Student: The target is a WhiB family transcriptional regulator from Rhodococcus.

Target sequence: MNPENIPSIADHPNFRLASCRQVDPQTADEYWHPQRYNSAVAKMARRICQGCVILDDCRTYALKTLPEHGIWGGLDPHQIEQAAGYGGQGA

Starting nanobody: QVQLVESGGGLVQSGDSLRLSCTASGRTSSIDVMGWYRQAPGKRRELVADIDDDDTTDYADSVKGRFTISRDNTKDTVYLQMNSLKPEDTAVYYCNAFSEREVHSYWGKGTQVTVSS

Predicted complex (target, then binder):
């Protein structure tokens, strides 16, 4: 869910160049919105994000909107919460 | 550039076992993950099991303890051993391979598995 004042990442001028957009929509949904985040494909999807041309913008979007599902900016929802400061304290 | 061929599907009784095979050919050195998906009529395709280059495996909760994914020494063939089959396992089973470098997904044509009660 996107908070009211944050533009959707889909409106990013380079969104169609994102690594996750280089496969068909069904495959993209399965890989970047997986049912399980420890699968080999989900781990690989996170690695692919690390080379994405809009990685930093996608990650910033995720940290601001706290999506409950999916891999955003190379992070799963738990990692996003930790990076946003809810679960990341206590290293 | 990569072709996947599944085999081993069929009609079996509840409680039976079945072994699926998927062989990759072509530019197989670029493949990083192989896995099995299934799709029953009227349902979304779901990931059943996958295996990476380090032979680390993952399974859907509904098949844990009953299904085993494995790969031969060449890493071009992946297997799904399906034990204690249930009618709920009835689906078309698809082999999938993905190349991280190419950001490209390859799919087989699927093999039907039907489990009668």
């Amino acid at each position: 869910m996107n908070p009211e004042n944050i533009p959707s990442i889909a409106d990013h001028p380079n969104f169609r160049l994102a690594s996750c957009r280089q496969v068909d929509p069904q495959t993209a949904d399965e890989y970047w919105h997986p049912q399980r985040y420890n699968s080999a494909v989900a781990k690989m999807a996170r690695r692919i994000c690390q080379g994405c041309v809009i990685l930093d913008d996608c990650r910033t979007y995720a940290l601001k909107t706290l999506p409950e599902h999916g891999i955003w900016g190379g992070l799963d929802p738990h990692q996003i919460e930790q990076a946003a400061g809810y679960g990341g304290q206590g290293a | 550039q990569v072709q996947l061929v599944e085999s081993g599907g069929g009609l079996v009784q509840s409680g039976d076992s079945l072994r699926l095979s998927c062989t990759a050919s072509g530019r197989t050195s670029s493949i990083d993950v192989m896995g099995w998906y299934r799709q029953a009529p009227g349902k979304r395709r779901e990931l059943v099991a996958d295996i990476d280059d380090d032979d680390t495996t993952d399974y859907a909760d509904s098949v844990k303890g009953r299904f085993t994914i494995s790969r031969d020494n060449t890493k071009d063939t992946v297997y799904l051993q399906m034990n204690s089959l249930k009618p709920e396992d009835t689906a078309v089973y698809y082999c999938n391979a993905f190349s991280e470098r190419e950001v490209h997904s390859y799919w087989g044509k699927g093999t039907q598995v039907t489990v009668s009660s």

All structures and outcomes here are computed, and no experiment supports what they suggest about binding.

Numbering each chain sequentially, what happens with methionine in place of the binder's Asp50, glutamate in place of Asp52 and glutamate in place of Tyr59, all in CDR2?

Tutor: The variant ranks lower, so the starting design remains the current lead. Asp50 hydrogen-bonds to the backbone of the target's Ala40 and Val41, Asp52 grazes Ala40, and Tyr59 makes a backbone hydrogen bond with the target's Arg36. The variant has no reliable modelled pose. Methionine cannot reproduce Asp50's bonds, a plausible cause, though any of the replacements could contribute.

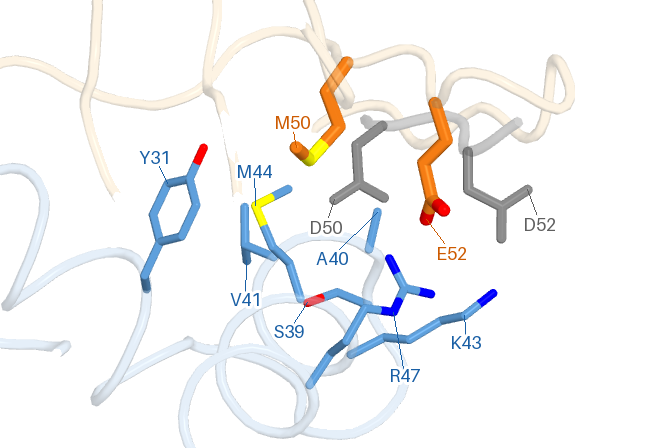
Methionine and glutamate in place of Asp50 and Asp52 near target Ser39, Ala40 and Val41, with old side chains gray, new ones orange and target residues blue. Throughout, dashed lines are the polar contacts of just the one model drawn; the text goes by what most predictions agree on, which may be fewer bonds.

Student: What about tyrosine in place of Thr56 in CDR2, with threonine in place of Ser105 in CDR3?

Tutor: This pair ranks higher and becomes the current lead. Thr56 only brushes the target's Lys43, whereas the larger tyrosine lies against Ala40 and Lys43 and hydrogen-bonds to the backbone of Asn38. Position 105 trades a hydrogen bond with the target's Tyr31 for one with Glu30. Either replacement could account for the gain.

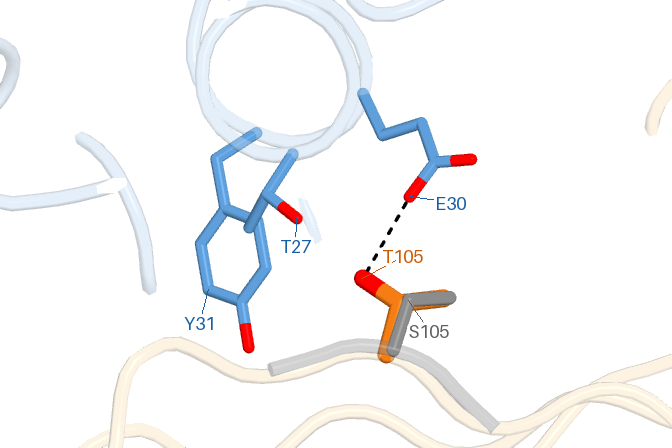
Threonine in place of Ser105 near target Thr27, Glu30 and Tyr31, with the old binder overlaid on the new pose.

Student: And leucine in place of Val103 in CDR3?

Tutor: It is expected to enhance affinity greatly, and is carried forward. Valine touches the target's Val23, Tyr31 and Trp32; leucine keeps only Val23. Elsewhere, the binder's Asp32 meets the target's Met44, and framework Tyr37 hydrogen-bonds to the target's Glu30. The longer hydrophobic side chain may reseat the binder, since its own contacts don't explain the gain.

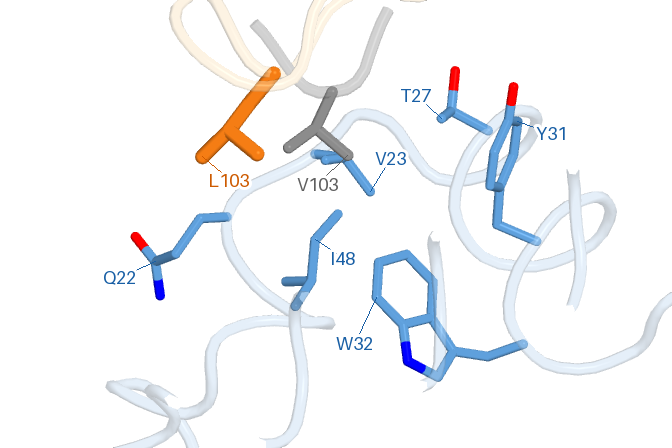
Leucine in place of Val103 near target Val23, Tyr31 and Trp32.

Student: How does proline in place of Val33 in CDR1 fare, with isoleucine in place of Leu103?

Tutor: Far lower in rank. In the current lead, Val33 rests against the target's Ala40 and Met44, and Leu103 against Val23, but the variant cannot be placed with confidence. Proline may distort the backbone, or isoleucine's valine-like branching may fit poorly.

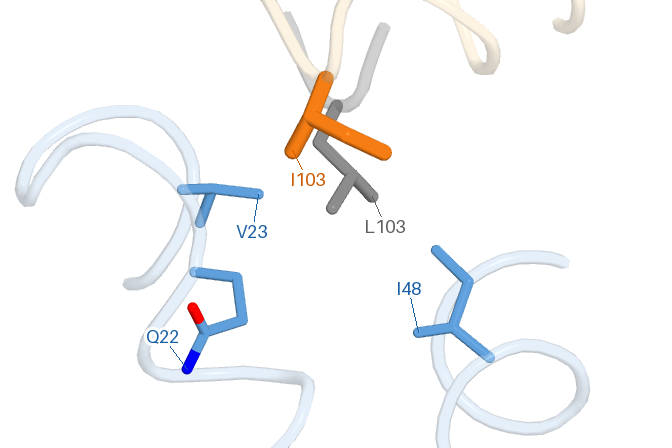
Isoleucine in place of Leu103 near target Gln22, Val23 and Ile48, overlaid on the earlier pose.

Student: Suppose serine goes in place of Asp58 in CDR2?

Tutor: The ranking hardly moves, and Asp58 stays. Its salt bridge with the target's Arg36 becomes a hydrogen bond, and contact with Ser39 survives while that with Asn38 goes. A small polar group seems sufficient here.

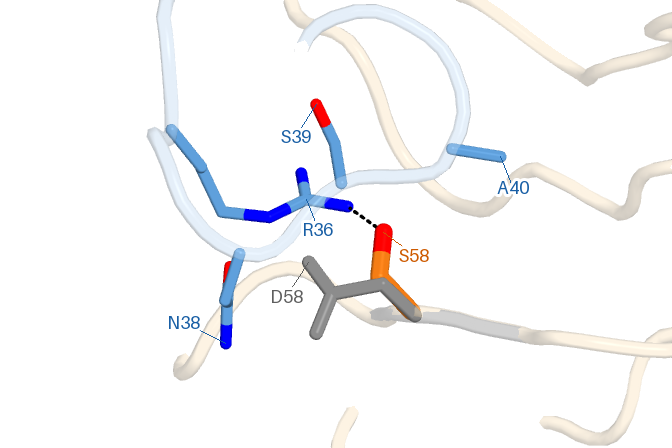
Serine in place of Asp58 near target Arg36, Asn38 and Ser39.

Student: What of phenylalanine in place of Asp32 in CDR1, plus tryptophan in place of Tyr59?

Tutor: Predicted affinity is sharply reduced. Asp32 lies against the target's Met44 and Tyr59 bonds through its backbone to Arg36, but with the bulkier rings no dependable pose emerges. Crowding at either site is possible.

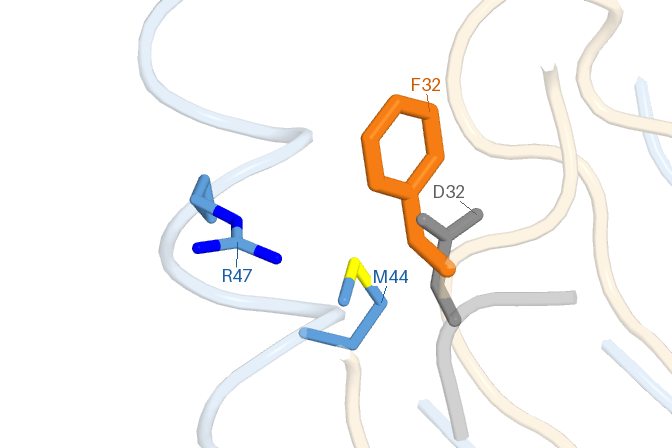
Phenylalanine in place of Asp32 near target Met44 and Arg47.

Student: And isoleucine in place of Phe98 with serine in place of Thr105, both in CDR3?

Tutor: That ranks much lower. Phe98 spans the target's Thr27, Tyr31, Met44 and Ile48; isoleucine gains Val41 but gives up Thr27 and Ile48. Serine touches Tyr31 and lacks the hydrogen bond that Thr105 makes to Thr27 in the current lead. The ring may fill this largely hydrophobic patch better, though the paired changes leave that open.

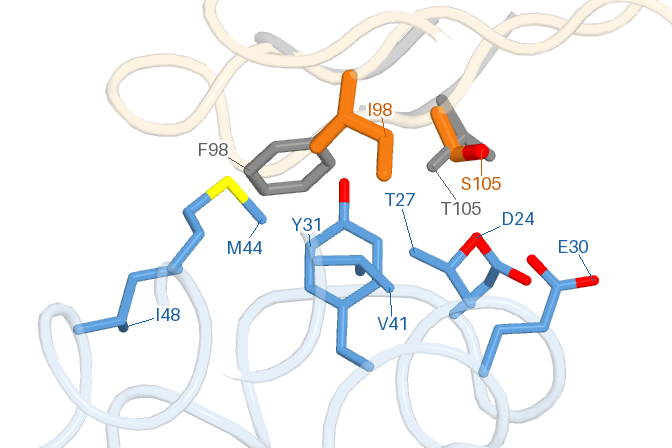
Isoleucine and serine in place of Phe98 and Thr105 near target Thr27, Tyr31, Met44 and Ile48.

Student: What does glycine in place of Arg101 in CDR3 do?

Tutor: It is expected to reduce affinity substantially. Neither residue touches the target consistently, yet the binder's Asp32 loses the target's Met44, and Tyr37 loses Glu30, which the binder's Arg45 and Trp107 engage instead. Glycine's flexibility may unsettle the loop and shift the binder.

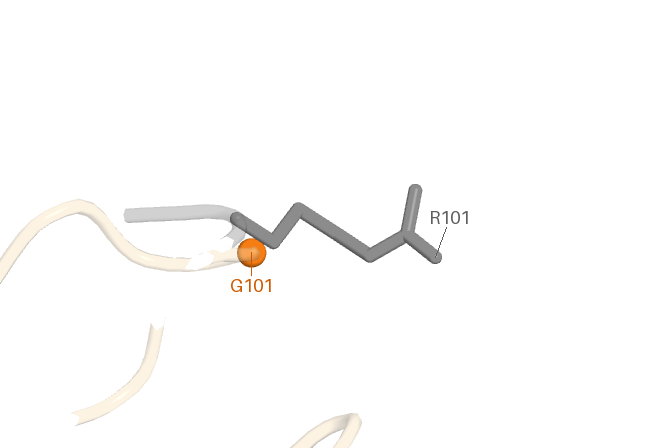
Glycine in place of Arg101, with the old binder overlaid on the new pose and no target residue near enough to draw.

Student: How about methionine in place of Asn96 in CDR3?

Tutor: It ranks below the current lead. Asparagine skims the target's Tyr31, and methionine only skims Tyr31 and Val41, so the greasier side chain finds little to grip. A salt bridge from the binder's Asp54 to the target's Lys43 also disappears.

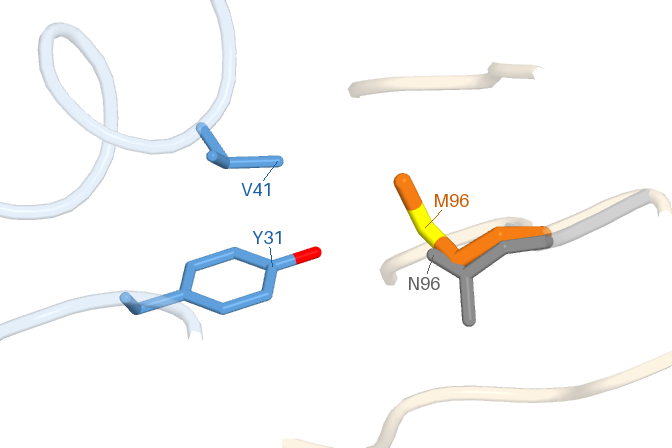
Methionine in place of Asn96 near target Tyr31 and Val41.

Student: What follows from lysine in place of Ile51, glutamine in place of Tyr56 and aspartate in place of Tyr59, all in CDR2?

Tutor: A lower rank. Position 51 stays marginal to the target's Ala40. Glutamine keeps the hydrogen bond to Asn38's backbone and still reaches Ala40 and Lys43, but no longer lies against Asn38. Asp59 loses the backbone bond to Arg36. The segment may sit less snugly, with no single replacement clearly responsible.

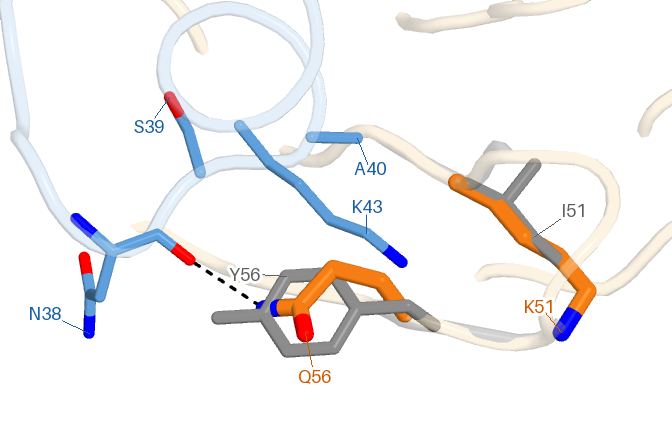
Glutamine and lysine in place of Tyr56 and Ile51 near target Asn38, Ala40 and Lys43.

Student: And isoleucine in place of Phe98 on its own?

Tutor: Expected affinity falls steeply. The ring's contacts with the target's Thr27, Tyr31, Met44 and Ile48 give way to an uncertain pose. This replacement alone is therefore enough for a large loss, suggesting that the patch needs a broad, flat side chain.

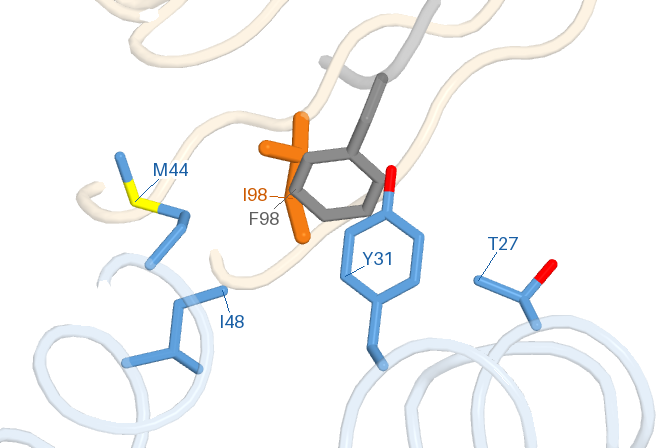
Isoleucine in place of Phe98 near target Thr27, Tyr31, Met44 and Ile48.

Student: What about valine in place of Tyr56 and leucine in place of Asp58?

Tutor: They rank far lower, with no trustworthy pose. Neither side chain can form a hydrogen bond, so Tyr56's link to the target's Asn38 and Asp58's salt bridge with Arg36 have no substitute. This polar loop probably suits hydrocarbon side chains poorly.

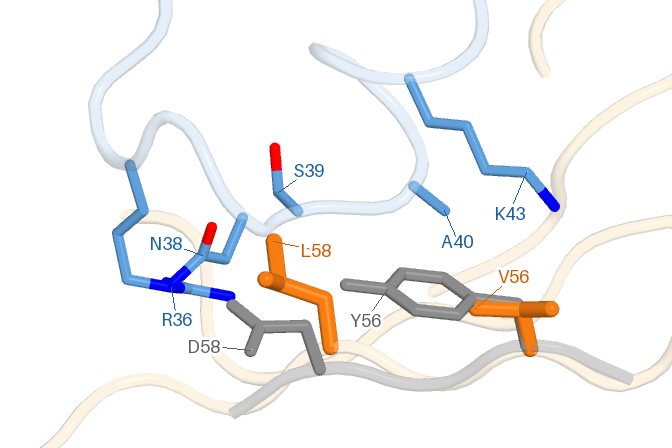
Valine and leucine in place of Tyr56 and Asp58 near target Arg36, Asn38 and Lys43, overlaid on the earlier pose.

Student: And aspartate in place of Tyr56, with asparagine in place of Asp58?

Tutor: These are expected to reduce affinity. Asp56 forms a salt bridge with the target's Lys43 but surrenders tyrosine's contacts with Asn38 and Ala40. Asn58 hydrogen-bonds to Arg36 and Asn38 in exchange for its salt bridge. The new bonds apparently fail to make up for what is lost.

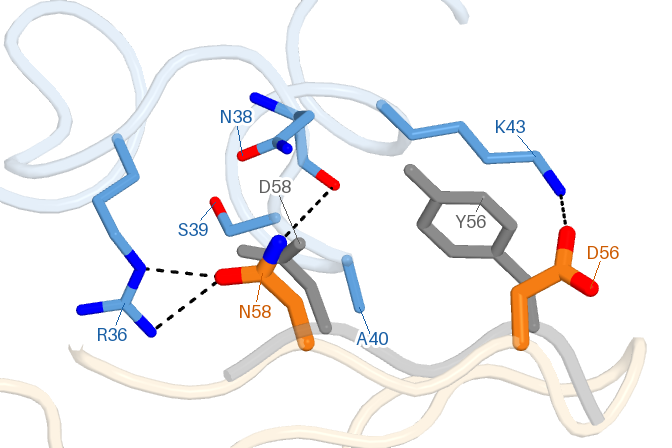
Aspartate and asparagine in place of Tyr56 and Asp58 near target Arg36, Asn38 and Lys43.

Student: How does tryptophan in place of Tyr59 do alone?

Tutor: It ranks far lower. The backbone bond to the target's Arg36 persists, but the binder's Tyr37 and Asp54 lose their links to the target's Glu30 and Lys43. The larger ring may nudge the binder out of position. It could also explain the earlier loss, so Phe32 cannot be judged.

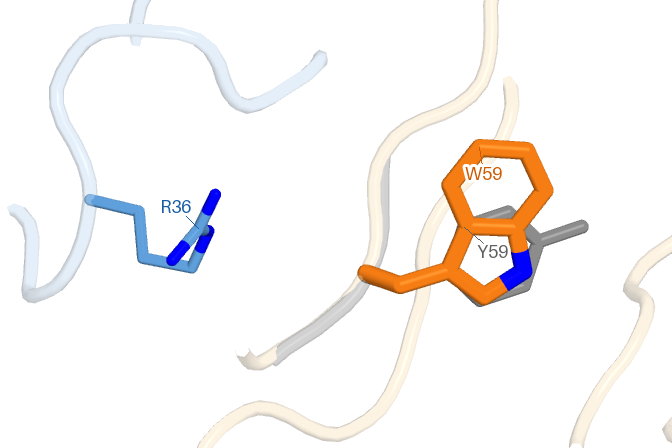
Tryptophan in place of Tyr59 near target Arg36.

Student: What happens with tyrosine in place of Ser29 in CDR1, and serine in place of His104 and glycine in place of Thr105 in CDR3?

Tutor: The combination ranks higher and takes over as the current lead. Positions 29 and 104 have no lasting target contact before or after. Position 105 swaps its hydrogen bond to the target's Thr27 for a backbone bond to Asp24. The binder's Asn96 bonds to the target's Tyr31, Phe98 reaches Val23 and Leu103 reaches Gln22, although the Tyr37 and Asp54 bonds go. Glycine may let the loop settle closer, but the credit cannot be divided.

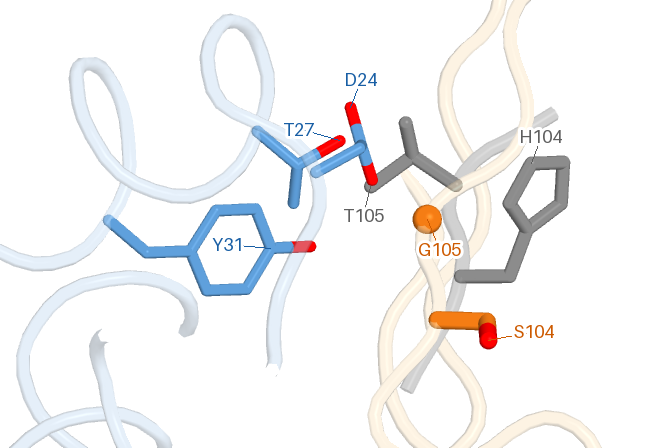
Serine and glycine in place of His104 and Thr105 near target Asp24, Thr27 and Tyr31.

Student: What about glutamate in place of Tyr56, with serine in place of Asp58?

Tutor: Predicted affinity is essentially unchanged, and neither is kept. Glutamate trades contacts with the target's Asn38 and Ala40 for a salt bridge with Lys43, which the binder's Asp54 also engages. Serine again hydrogen-bonds to Arg36. Charge pairing may offset the missing ring here, unlike with the shorter aspartate, though that trial had a different lead and a different residue at 58.

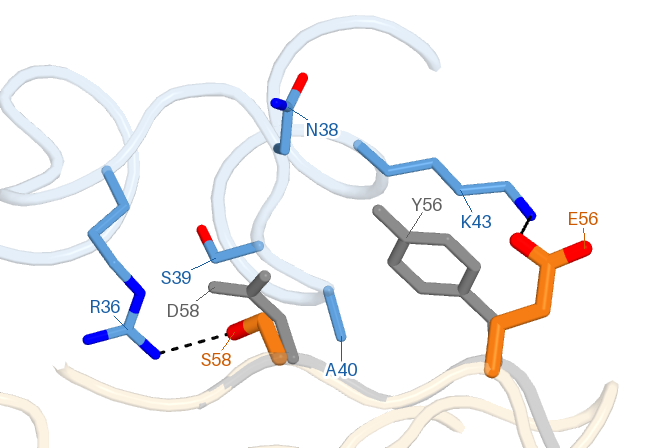
Glutamate and serine in place of Tyr56 and Asp58 near target Arg36, Asn38 and Lys43.

Student: And asparagine in place of Asp32?

Tutor: It ranks about level, so aspartate stays. Both similarly sized side chains rest against the target's Met44, suggesting that the charge matters little.

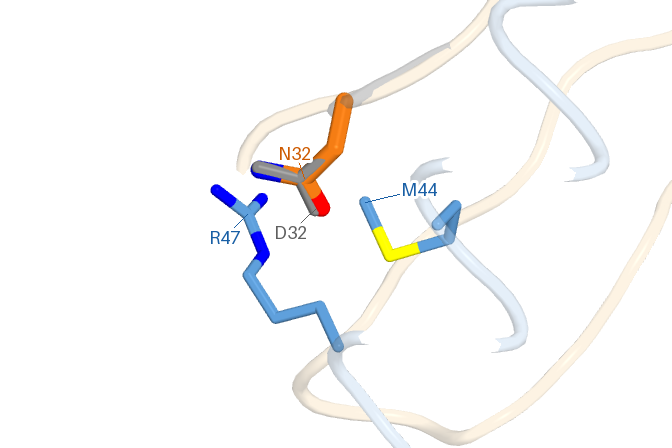
Asparagine in place of Asp32 near target Met44 and Arg47.

Student: Which design is best overall?

Tutor: The one carrying Tyr29, Tyr56, Leu103, Ser104 and Gly105, which ranks far above the start and has a confidently predicted interface.

Its sequence: QVQLVESGGGLVQSGDSLRLSCTASGRTYSIDVMGWYRQAPGKRRELVADIDDDDYTDYADSVKGRFTISRDNTKDTVYLQMNSLKPEDTAVYYCNAFSERELSGYWGKGTQVTVSS

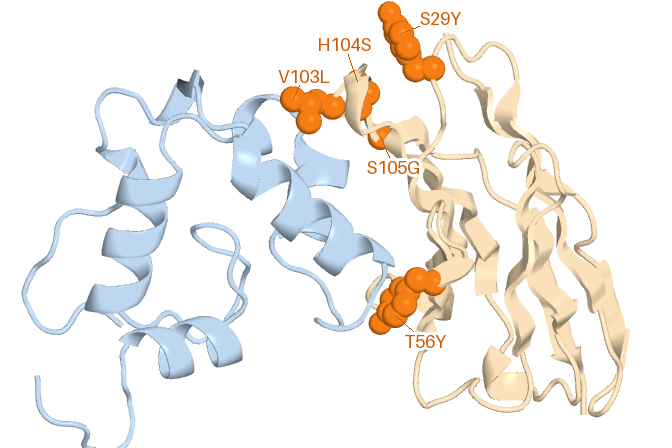
The final complex, with the target pale blue, the binder pale orange and side chains that differ from the start as orange spheres.

Student: What does this target want from a binder?

Tutor: The predictions favor hydrophobic cover from CDR3: an aromatic ring at 98 over the target's Tyr31, Met44 and Ile48, and leucine at 103 beside Val23. Glycine at 105, bonding to the target's Asp24, is favored as part of a combination.

In CDR2 they favor polar partners for the target's stretch from Arg36 to Lys43. That means Asp50 facing the backbone of Ala40 and Val41, though it is never varied alone; tyrosine at 56, or glutamate when paired with Ser58; and aspartate or serine at 58. In CDR1, aspartate or asparagine suits position 32.

They argue against isoleucine at 98, methionine at 96, tryptophan at 59, and valine at 56 together with leucine at 58. They also favor keeping Arg101 over glycine, even though it makes no persistent contact with the target.